# Nanobody design against YoeB

The target is the bacterial putative mRNA interferase YoeB.

Target sequence: MSYHLEFSDQTKIDIAFHKKAGDKAILKKLNSLLEELSEHPRTGTGQIEILKYYAEETFSRRINREHRLIYRIREETVQVLVLSAYGHY

Starting nanobody, numbered sequentially along the chain: QVQLQESGGGLVQAGGSLRLSCTTSGFTSSINAMSWFRQAPGEEREFVGRILVIVGLARYADSVKGRFTISRDNAKNTFYLQMNSLKTEDTAVYYCAASRGLSDYDYWGQGTQVTVSS

Co-folded model of the target and the binder:
């Protein structure tokens, strides 16, 4: 039932930035969102959006006013690829 | 294949402290979460806590909040469970479990006994 999370290099950089900045609220929200992605990647918190600009189906969830979690779902392999966790467009 | 081994269990007096270790080996680069569970004789296995590796933030069962802390040594493939203010109710075999997802417990250790005496 649980989706396997894969993190892009950009996501690792983004999360390391948030950890260095010491923003506990962002880290707590990230933890919660990642747990939701593992259990139910298409539903949950963060005002989920499907980003139509991308050729491949891509999702966004709100971390806070400034930052978004961007990800893709791979149903064939039961995986979620997390693409970034900083900024928004 | 990932292999896990717990260590650091033993006998300790109530009110005391003990630190358990969970050493990982094998193909560990895909591990996203490390969890601790415990099981007392005749009881169901109980979730103790989980750390999400990439964030470094842990959450805990209510029964151990404020007393137990999960941490990781980034230079080693080792996770710790620091247990403080131990109670006789904490007596159990403690298991670590590693996950490629966050709630799939793909790999388990063999357990380490913790006995808290009054």
């Amino acid at each position: 039932m649980s989706y396997h999370l894969e993190f892009s290099d950009q996501t690792k950089i983004d999360i390391a930035f948030h950890k260095k900045a010491g923003d506990k609220a962002i880290l707590k929200k990230l933890n919660s969102l990642l747990e939701e992605l593992s259990e139910h990647p298409r539903t949950g918190t963060g005002q989920i959006e499907i980003l139509k600009y991308y050729a491949e189906e891509t999702f966004s969830r709100r971390i806070n006013r400034e930052h978004r979690l961007i990800y893709r779902i791979r149903e064939e392999t039961v995986q979620v690829l997390v693409l970034s966790a900083y900024g928004h467009y | 294949q990932v292999q896990l081994q717990e260590s650091g269990g033993g006998l300790v007096q109530a009110g005391g402290s003990l630190r358990l270790s969970c050493t990982t080996s094998g193909f560990t680069s895909s591990i996203n979460a490390m969890s601790w569970f415990r099981q007392a004789p005749g009881e169901e296995r109980e979730f103790v806590g989980r750390i999400l590796v990439i964030v470094g933030l842990a959450r805990y069962a209510d029964s151990v909040k404020g007393r137990f802390t999960i941490s990781r040594d980034n230079a080693k493939n080792t996770f710790y469970l620091q247990m403080n203010s131990l109670k006789t109710e904490d007596t159990a075999v403690y298991y670590c479990a590693a996950s490629r997802g966050l709630s799939d417990y793909d790999y388990w250790g063999q357990g380490t006994q913790v006995t808290v005496s009054s």

None of these binders has been made or tested; all structures and binding effects are predictions.

1. The first variant makes the replacement R100L in CDR3, where the arginine lies against target H4 and hydrogen-bonds to it through the binder backbone. It ranks lower than the starting design, which is retained. No reliable binding pose emerges, so the cause is uncertain, though the arginine may help seat the loop against H4.

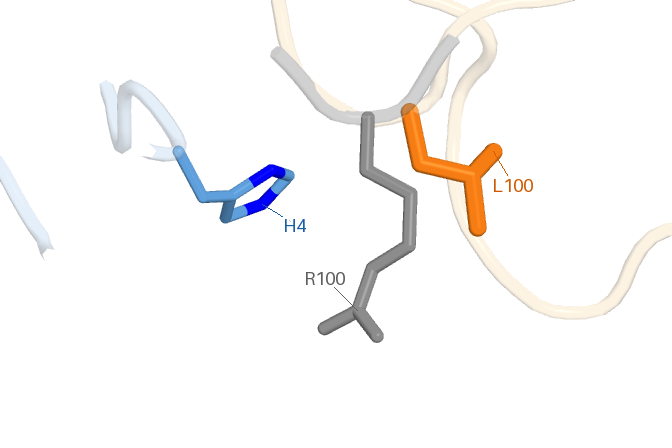
R100L beside target H4, with the old side chain in gray, the new one in orange and the target in blue. Each close-up shows one of several predicted models, with close polar atoms joined by dashes; the discussion ignores those that don't recur across predictions.

2. A58P+G101A+D104R changes CDR2 and CDR3. Binder A58 has no consistent target contact, G101 grazes target Y3, H4 and S38, and D104 rests on target S2. The variant is a better predicted binder, and all three replacements are carried forward. A101 and R104 both contact S2, while P58 stays off the target. Binder L57 trades packing against target N31 for a backbone hydrogen bond, and binder R100 loses its packing against H4. Proline and alanine may stiffen the loops, but no single replacement can be credited.

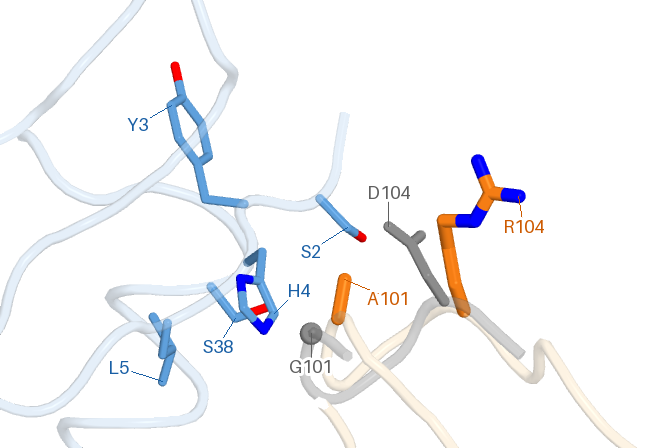
G101A and D104R with target S2, Y3, H4, L5 and S38.

3. G56R replaces a CDR2 glycine that makes no lasting contact with the target. Predicted binding is much weaker than for the best design so far, and the glycine stays. The variant cannot be placed with confidence. Target K19 is nearby, so repulsion between positive charges is one possible cause.

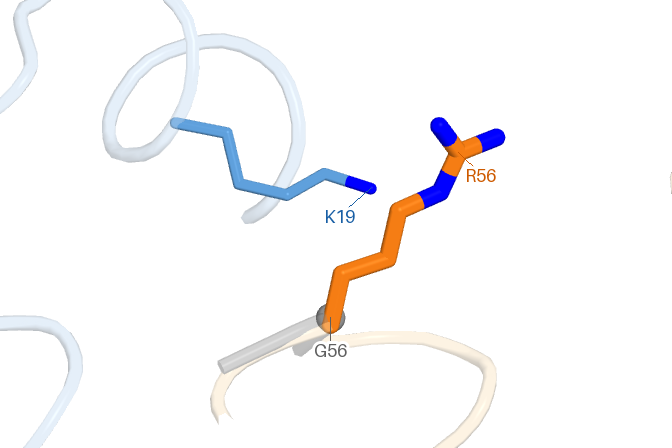
G56R with target K19.

4. R104W puts tryptophan in place of the CDR3 arginine that lies against target S2. This variant ranks lower and is set aside. W104 only brushes S2, and binder A101 loses its packing there, although binder L102 gains contact with target L34. A bulky, rigid ring probably fits poorly beside this small polar residue.

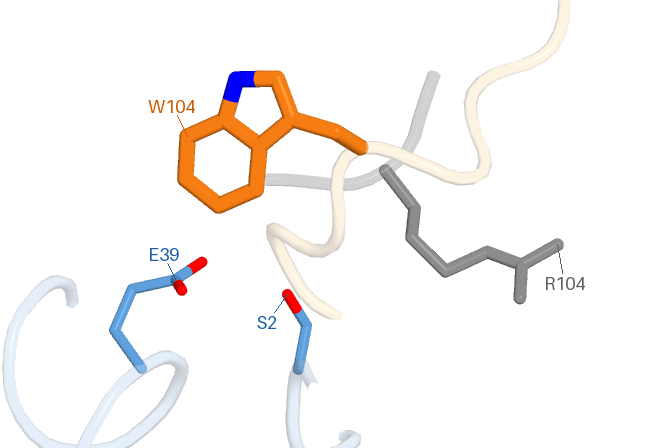
R104W with target S2 and E39.

5. The next variant is L52R+V55I+R100Y. Binder L52 contacts target N31 and L34, V55 contacts target L27 and N31, and R100 lightly touches target H4 and L5. The result is a poorer predicted binder and is not kept. In a shifted pose, R52 meets target L5 and L34, forms a salt bridge with E35 and hydrogen-bonds to S38. I55 lies against target I15, N31 and L34, while Y100 finds no stable partner. Binder L57, A101 and L102 each lose a contact, suggesting that the new interactions do not repay the disruption.

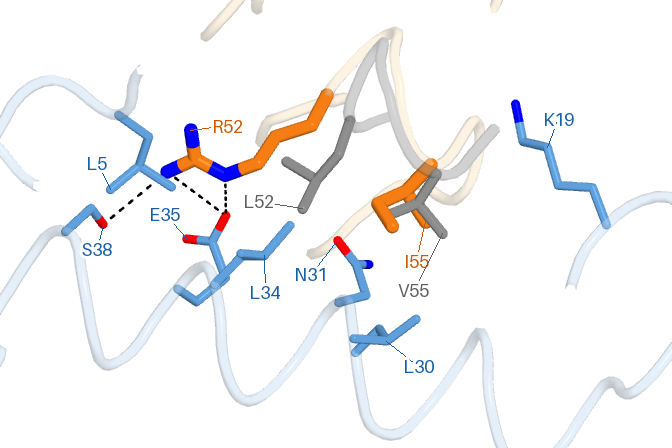
V55I and L52R with target residues including L5, N31, L34, E35 and S38.

6. V55Y+R59L+L102F alters three contact residues. Binder V55 sits against target L27 and N31, R59 forms a salt bridge with target E35, and L102 lies on target E35 and S38, with a backbone hydrogen bond to the latter. The variant ranks far lower and is dropped. It has no dependable pose. Crowding by the two rings and loss of the charge pair are both plausible causes, but they cannot be separated.

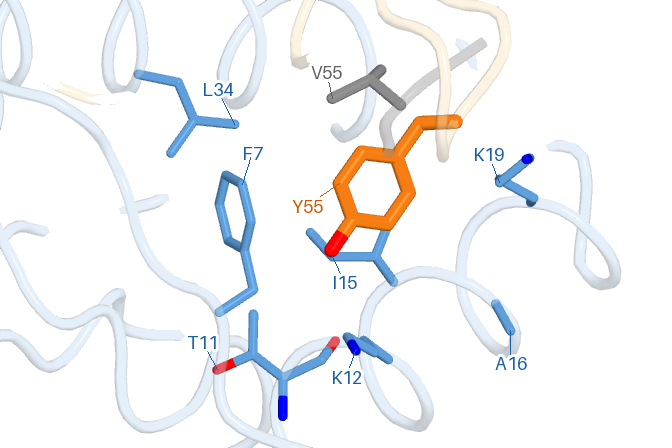
V55Y, laid onto the earlier design's pose, with target residues including F7, I15, K19 and L34.

7. N32Q+G56D+S103N spans all three CDRs. Binder N32 hydrogen-bonds to target H4 and the L5 backbone, G56 has no regular contact, and S103 hydrogen-bonds to target S2 and E39. Predicted binding is about the same, so the best design so far stands. Q32 keeps the L5 bond and rests on H4, N103 keeps the E39 bond, and D56 grazes target K19. Preserving these bonds may explain the tolerance. In this combination at least, position 56 need not be glycine.

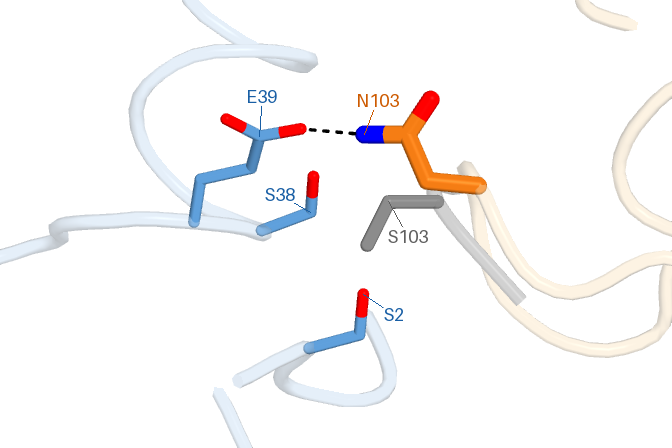
S103N with target S2, S38 and E39.

8. I54L reshapes the CDR2 side chain that nestles against target F7 and I15. The variant is predicted to bind more weakly, and isoleucine remains. L54 keeps both contacts, adds target K12 and makes a backbone hydrogen bond to target K19. The contacts do not explain the decline, and show that touching more residues need not improve a design.

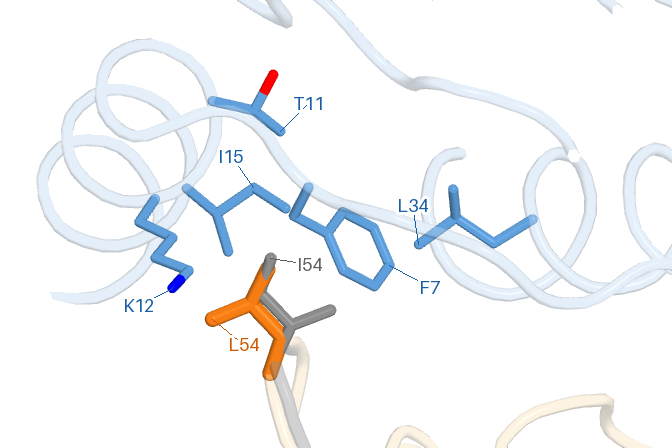
I54L with target F7, T11, K12, I15 and L34.

9. L52I makes the opposite exchange at the CDR2 residue that contacts target N31 and L34. It ranks higher and becomes the best design so far. I52 stays against N31, while L34 is now met by binder L102. Branching closer to the backbone may let the two loops fit together better against this target helix.

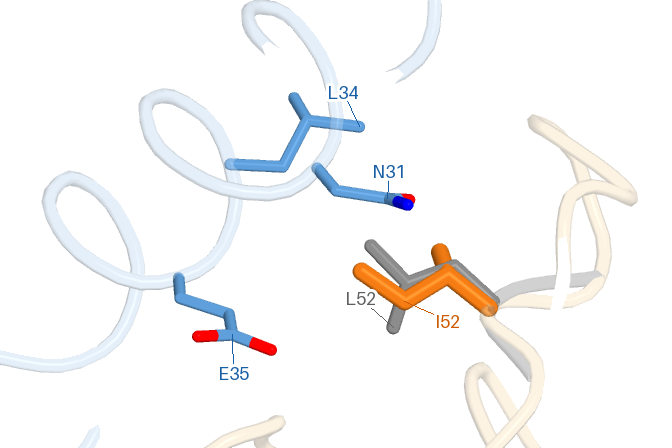
L52I with target N31, L34 and E35.

10. I52Y exchanges that isoleucine, which rests on target N31, for tyrosine. This gives a much poorer predicted binder, so I52 is retained. No trustworthy pose is found. The ring is probably too large for the space beside the helix in the existing arrangement.

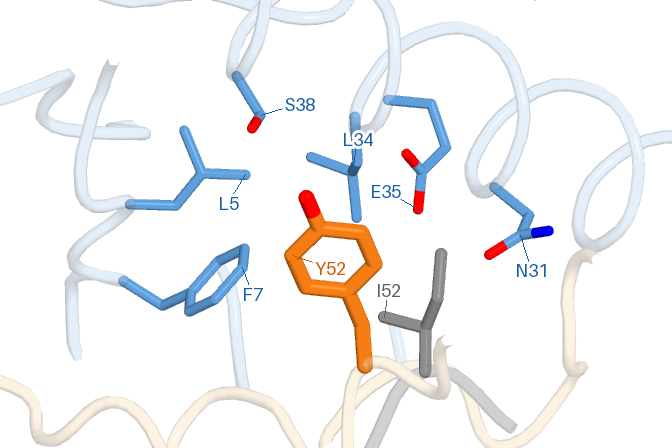
I52Y with target L5, F7, N31, L34, E35 and S38.

11. L102H replaces the CDR3 leucine that contacts target L5, L34, E35 and S38 and makes a backbone hydrogen bond to S38. The variant ranks lower and is discarded. The pose moves, leaving H102 with only a backbone hydrogen bond to target E6. New contacts form elsewhere, but binder I52, V55 and L57 each lose packing on the helix. Polar histidine seems a poor substitute in the hydrophobic patch formed by L5 and L34.

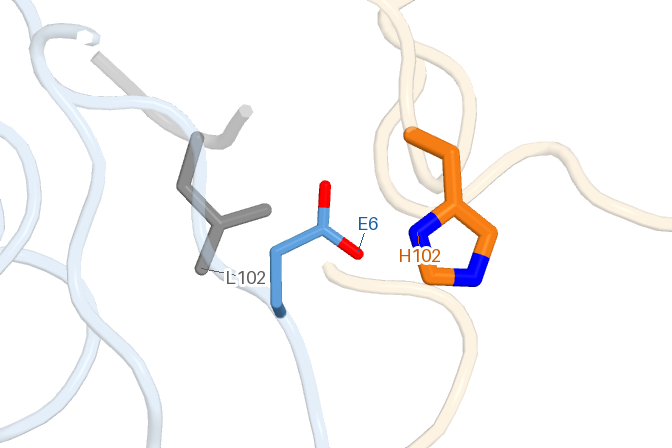
L102H with target E6, the old binder laid onto the new pose.

12. I52Y+I54V+R100L combines two earlier replacements with a new one. Binder I52 contacts target N31, I54 contacts target F7, K12 and I15, and R100 just reaches target H4. Binding is predicted to be weaker, and none of the three is adopted. In an altered pose, Y52 lies against target L5, L34 and E35 and hydrogen-bonds to E35. V54 keeps the isoleucine's partners, and L100 skims target E6. Binder V55, A101 and L102 each lose a contact, so accommodating tyrosine may cost packing elsewhere, though the other replacements could contribute.

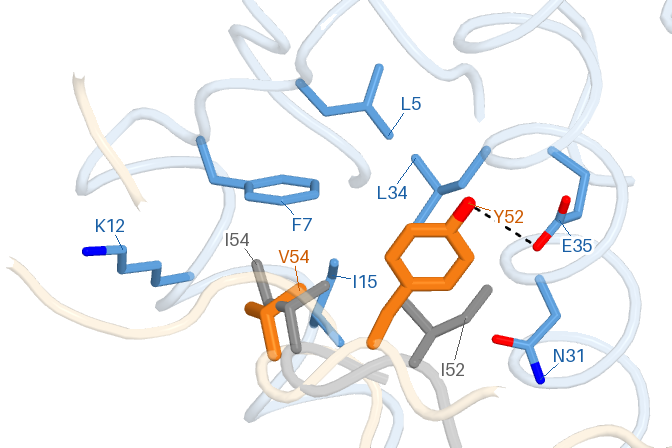
I54V and I52Y with target residues including F7, K12, I15, L34 and E35.

13. L57I changes the CDR2 leucine that lies across target L27 and K28 and hydrogen-bonds through its backbone to target N31. The variant ranks far lower, and leucine stays. I57 keeps the L27 contact and the hydrogen bond but loses K28. Leucine's shape may be needed to reach the lysine's hydrocarbon stem, although this is a small visible change for so large a drop.

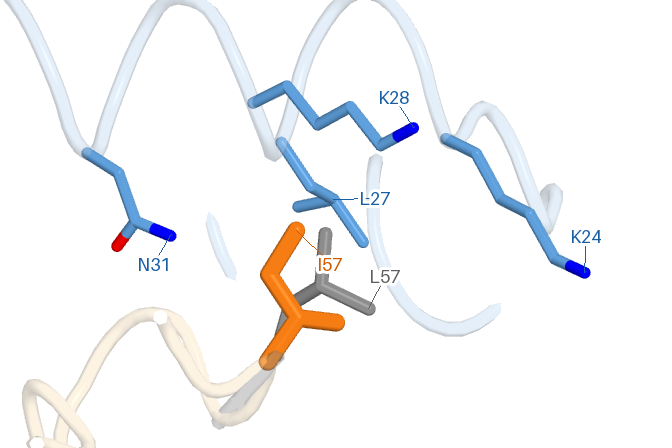
L57I with target K24, L27, K28 and N31.

14. N32H replaces the CDR1 asparagine that hydrogen-bonds to the backbone of target L5. It yields a poorer predicted binder and is not carried forward. H32 preserves that bond and adds packing against target H4 and F7, so the contacts offer no clear explanation. A flexible amide may meet the strand at a better angle than a ring can.

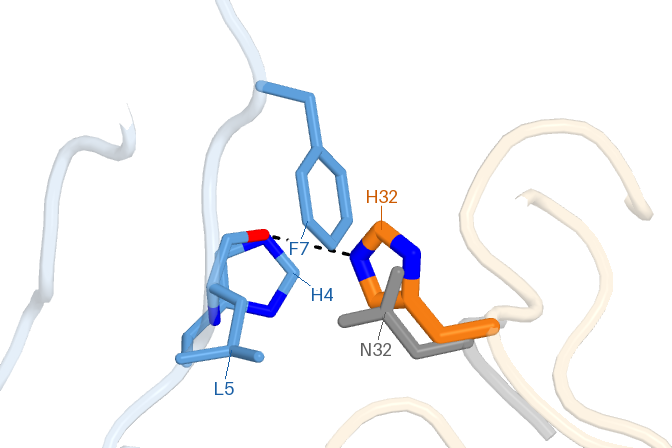
N32H with target H4, L5 and F7.

15. In S30L+R50N+R59A, the original serine brushes target H4, and both arginines form salt bridges with target E35. The variant is predicted to bind far more weakly and is dropped. N50 hardly reaches E35, L30 and A59 make no stable contacts, and binder R104 loses its packing on target S2. Removing both charge partners of E35 is the likeliest cause, though the replacements are not tested individually.

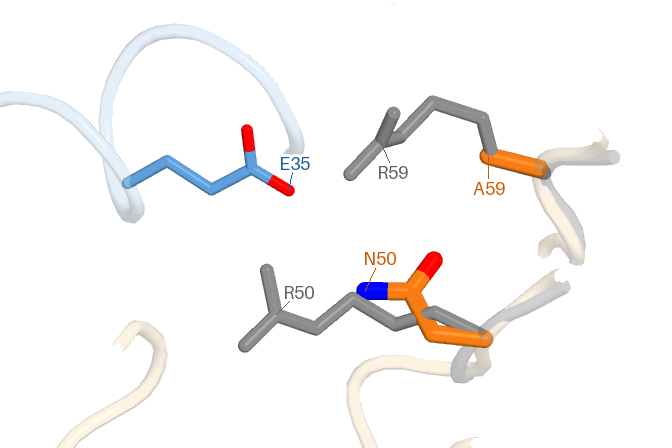
R50N and R59A with target E35.

16. R104S shortens the CDR3 side chain that rests on target S2. The variant is predicted to bind more tightly and becomes the best design so far. S104 has no persistent target contact, and binder V55 loses its packing against target N31, so contacts do not account for the gain. A small polar residue may simply be easier to accommodate here than arginine or tryptophan.

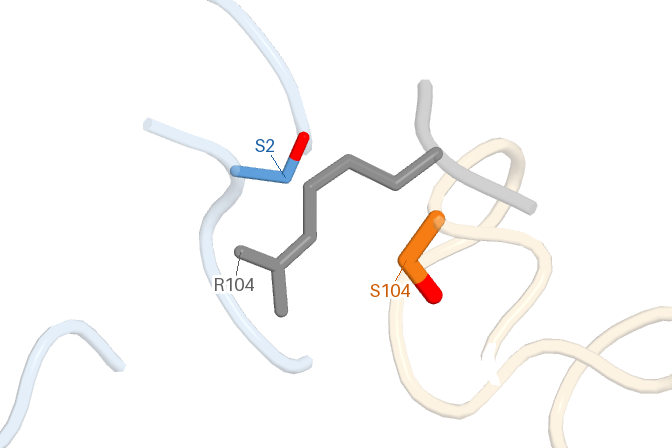
R104S with target S2.

17. S30G+N32V+S103A replaces three polar residues. Binder S30 grazes target H4, N32 hydrogen-bonds to target H4 and the L5 backbone, and S103 hydrogen-bonds to target E39. This variant ranks lower and is not kept. G30 and V32 have no steady partners, while A103 touches E39 without bonding to it. The lost hydrogen bonds probably matter, but their separate contributions are unknown.

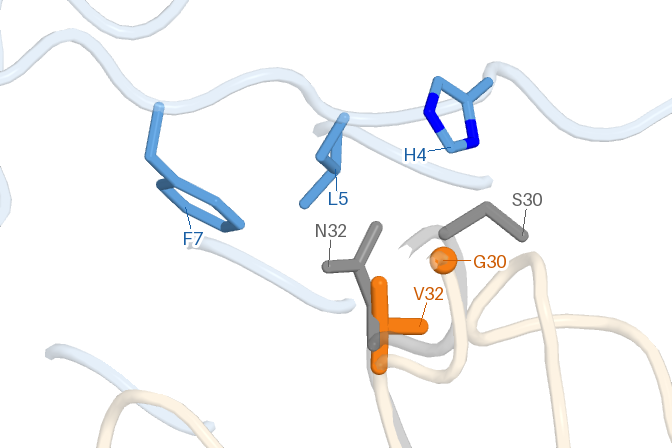
N32V and S30G with target H4, L5 and F7.

The best design overall carries L52I+A58P+G101A+D104S relative to the starting nanobody. It ranks far higher than the start, and its interface is predicted with confidence.

Final sequence: QVQLQESGGGLVQAGGSLRLSCTTSGFTSSINAMSWFRQAPGEEREFVGRIIVIVGLPRYADSVKGRFTISRDNAKNTFYLQMNSLKTEDTAVYYCAASRALSSYDYWGQGTQVTVSS

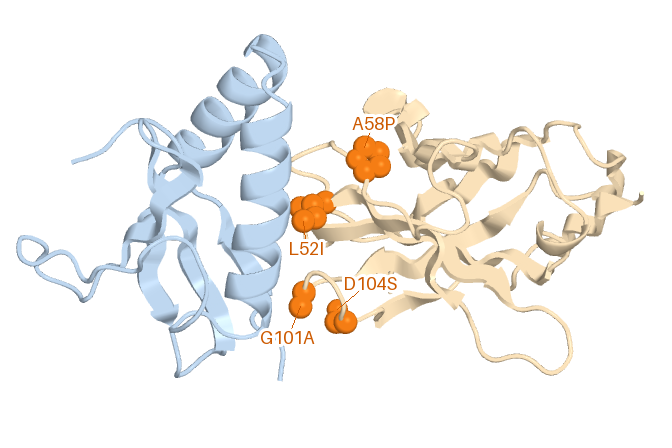
The final complex, with the target in pale blue, the binder in pale orange and side chains that differ from the start as orange spheres.

Against YoeB, the predictions favor aliphatic side chains of particular shapes along the target's helices and adjoining strand. In the final model, binder I52 meets target N31 and L34, and binder I54 meets target F7, K12 and I15. Binder V55 and L57 cover target L27, with L57 also reaching K28, while binder L102 sits among target L5, L34, E35 and S38. Isoleucine and leucine are not interchangeable: isoleucine is preferred at 52 and 54, and leucine strongly at 57.

Around this core, the favored designs pair binder R50 and R59 with target E35, place an amide at binder position 32 against the target L5 backbone, and offer target E39 a hydrogen-bond donor at 103. Serine is preferred to arginine or tryptophan at 104. Binder P58 and A101, the latter lying against target S2 and Y3, are supported only as part of a combination.

The predictions argue against aromatic rings at binder positions 32, 52, 102 and 104, arginine at 56, leucine at 100, and removal of the salt bridges or hydrogen bonds, although some of this evidence comes from combined replacements. Extra contacts alone are a poor guide: every variant that moves into a different pose gains some, and each ranks lower.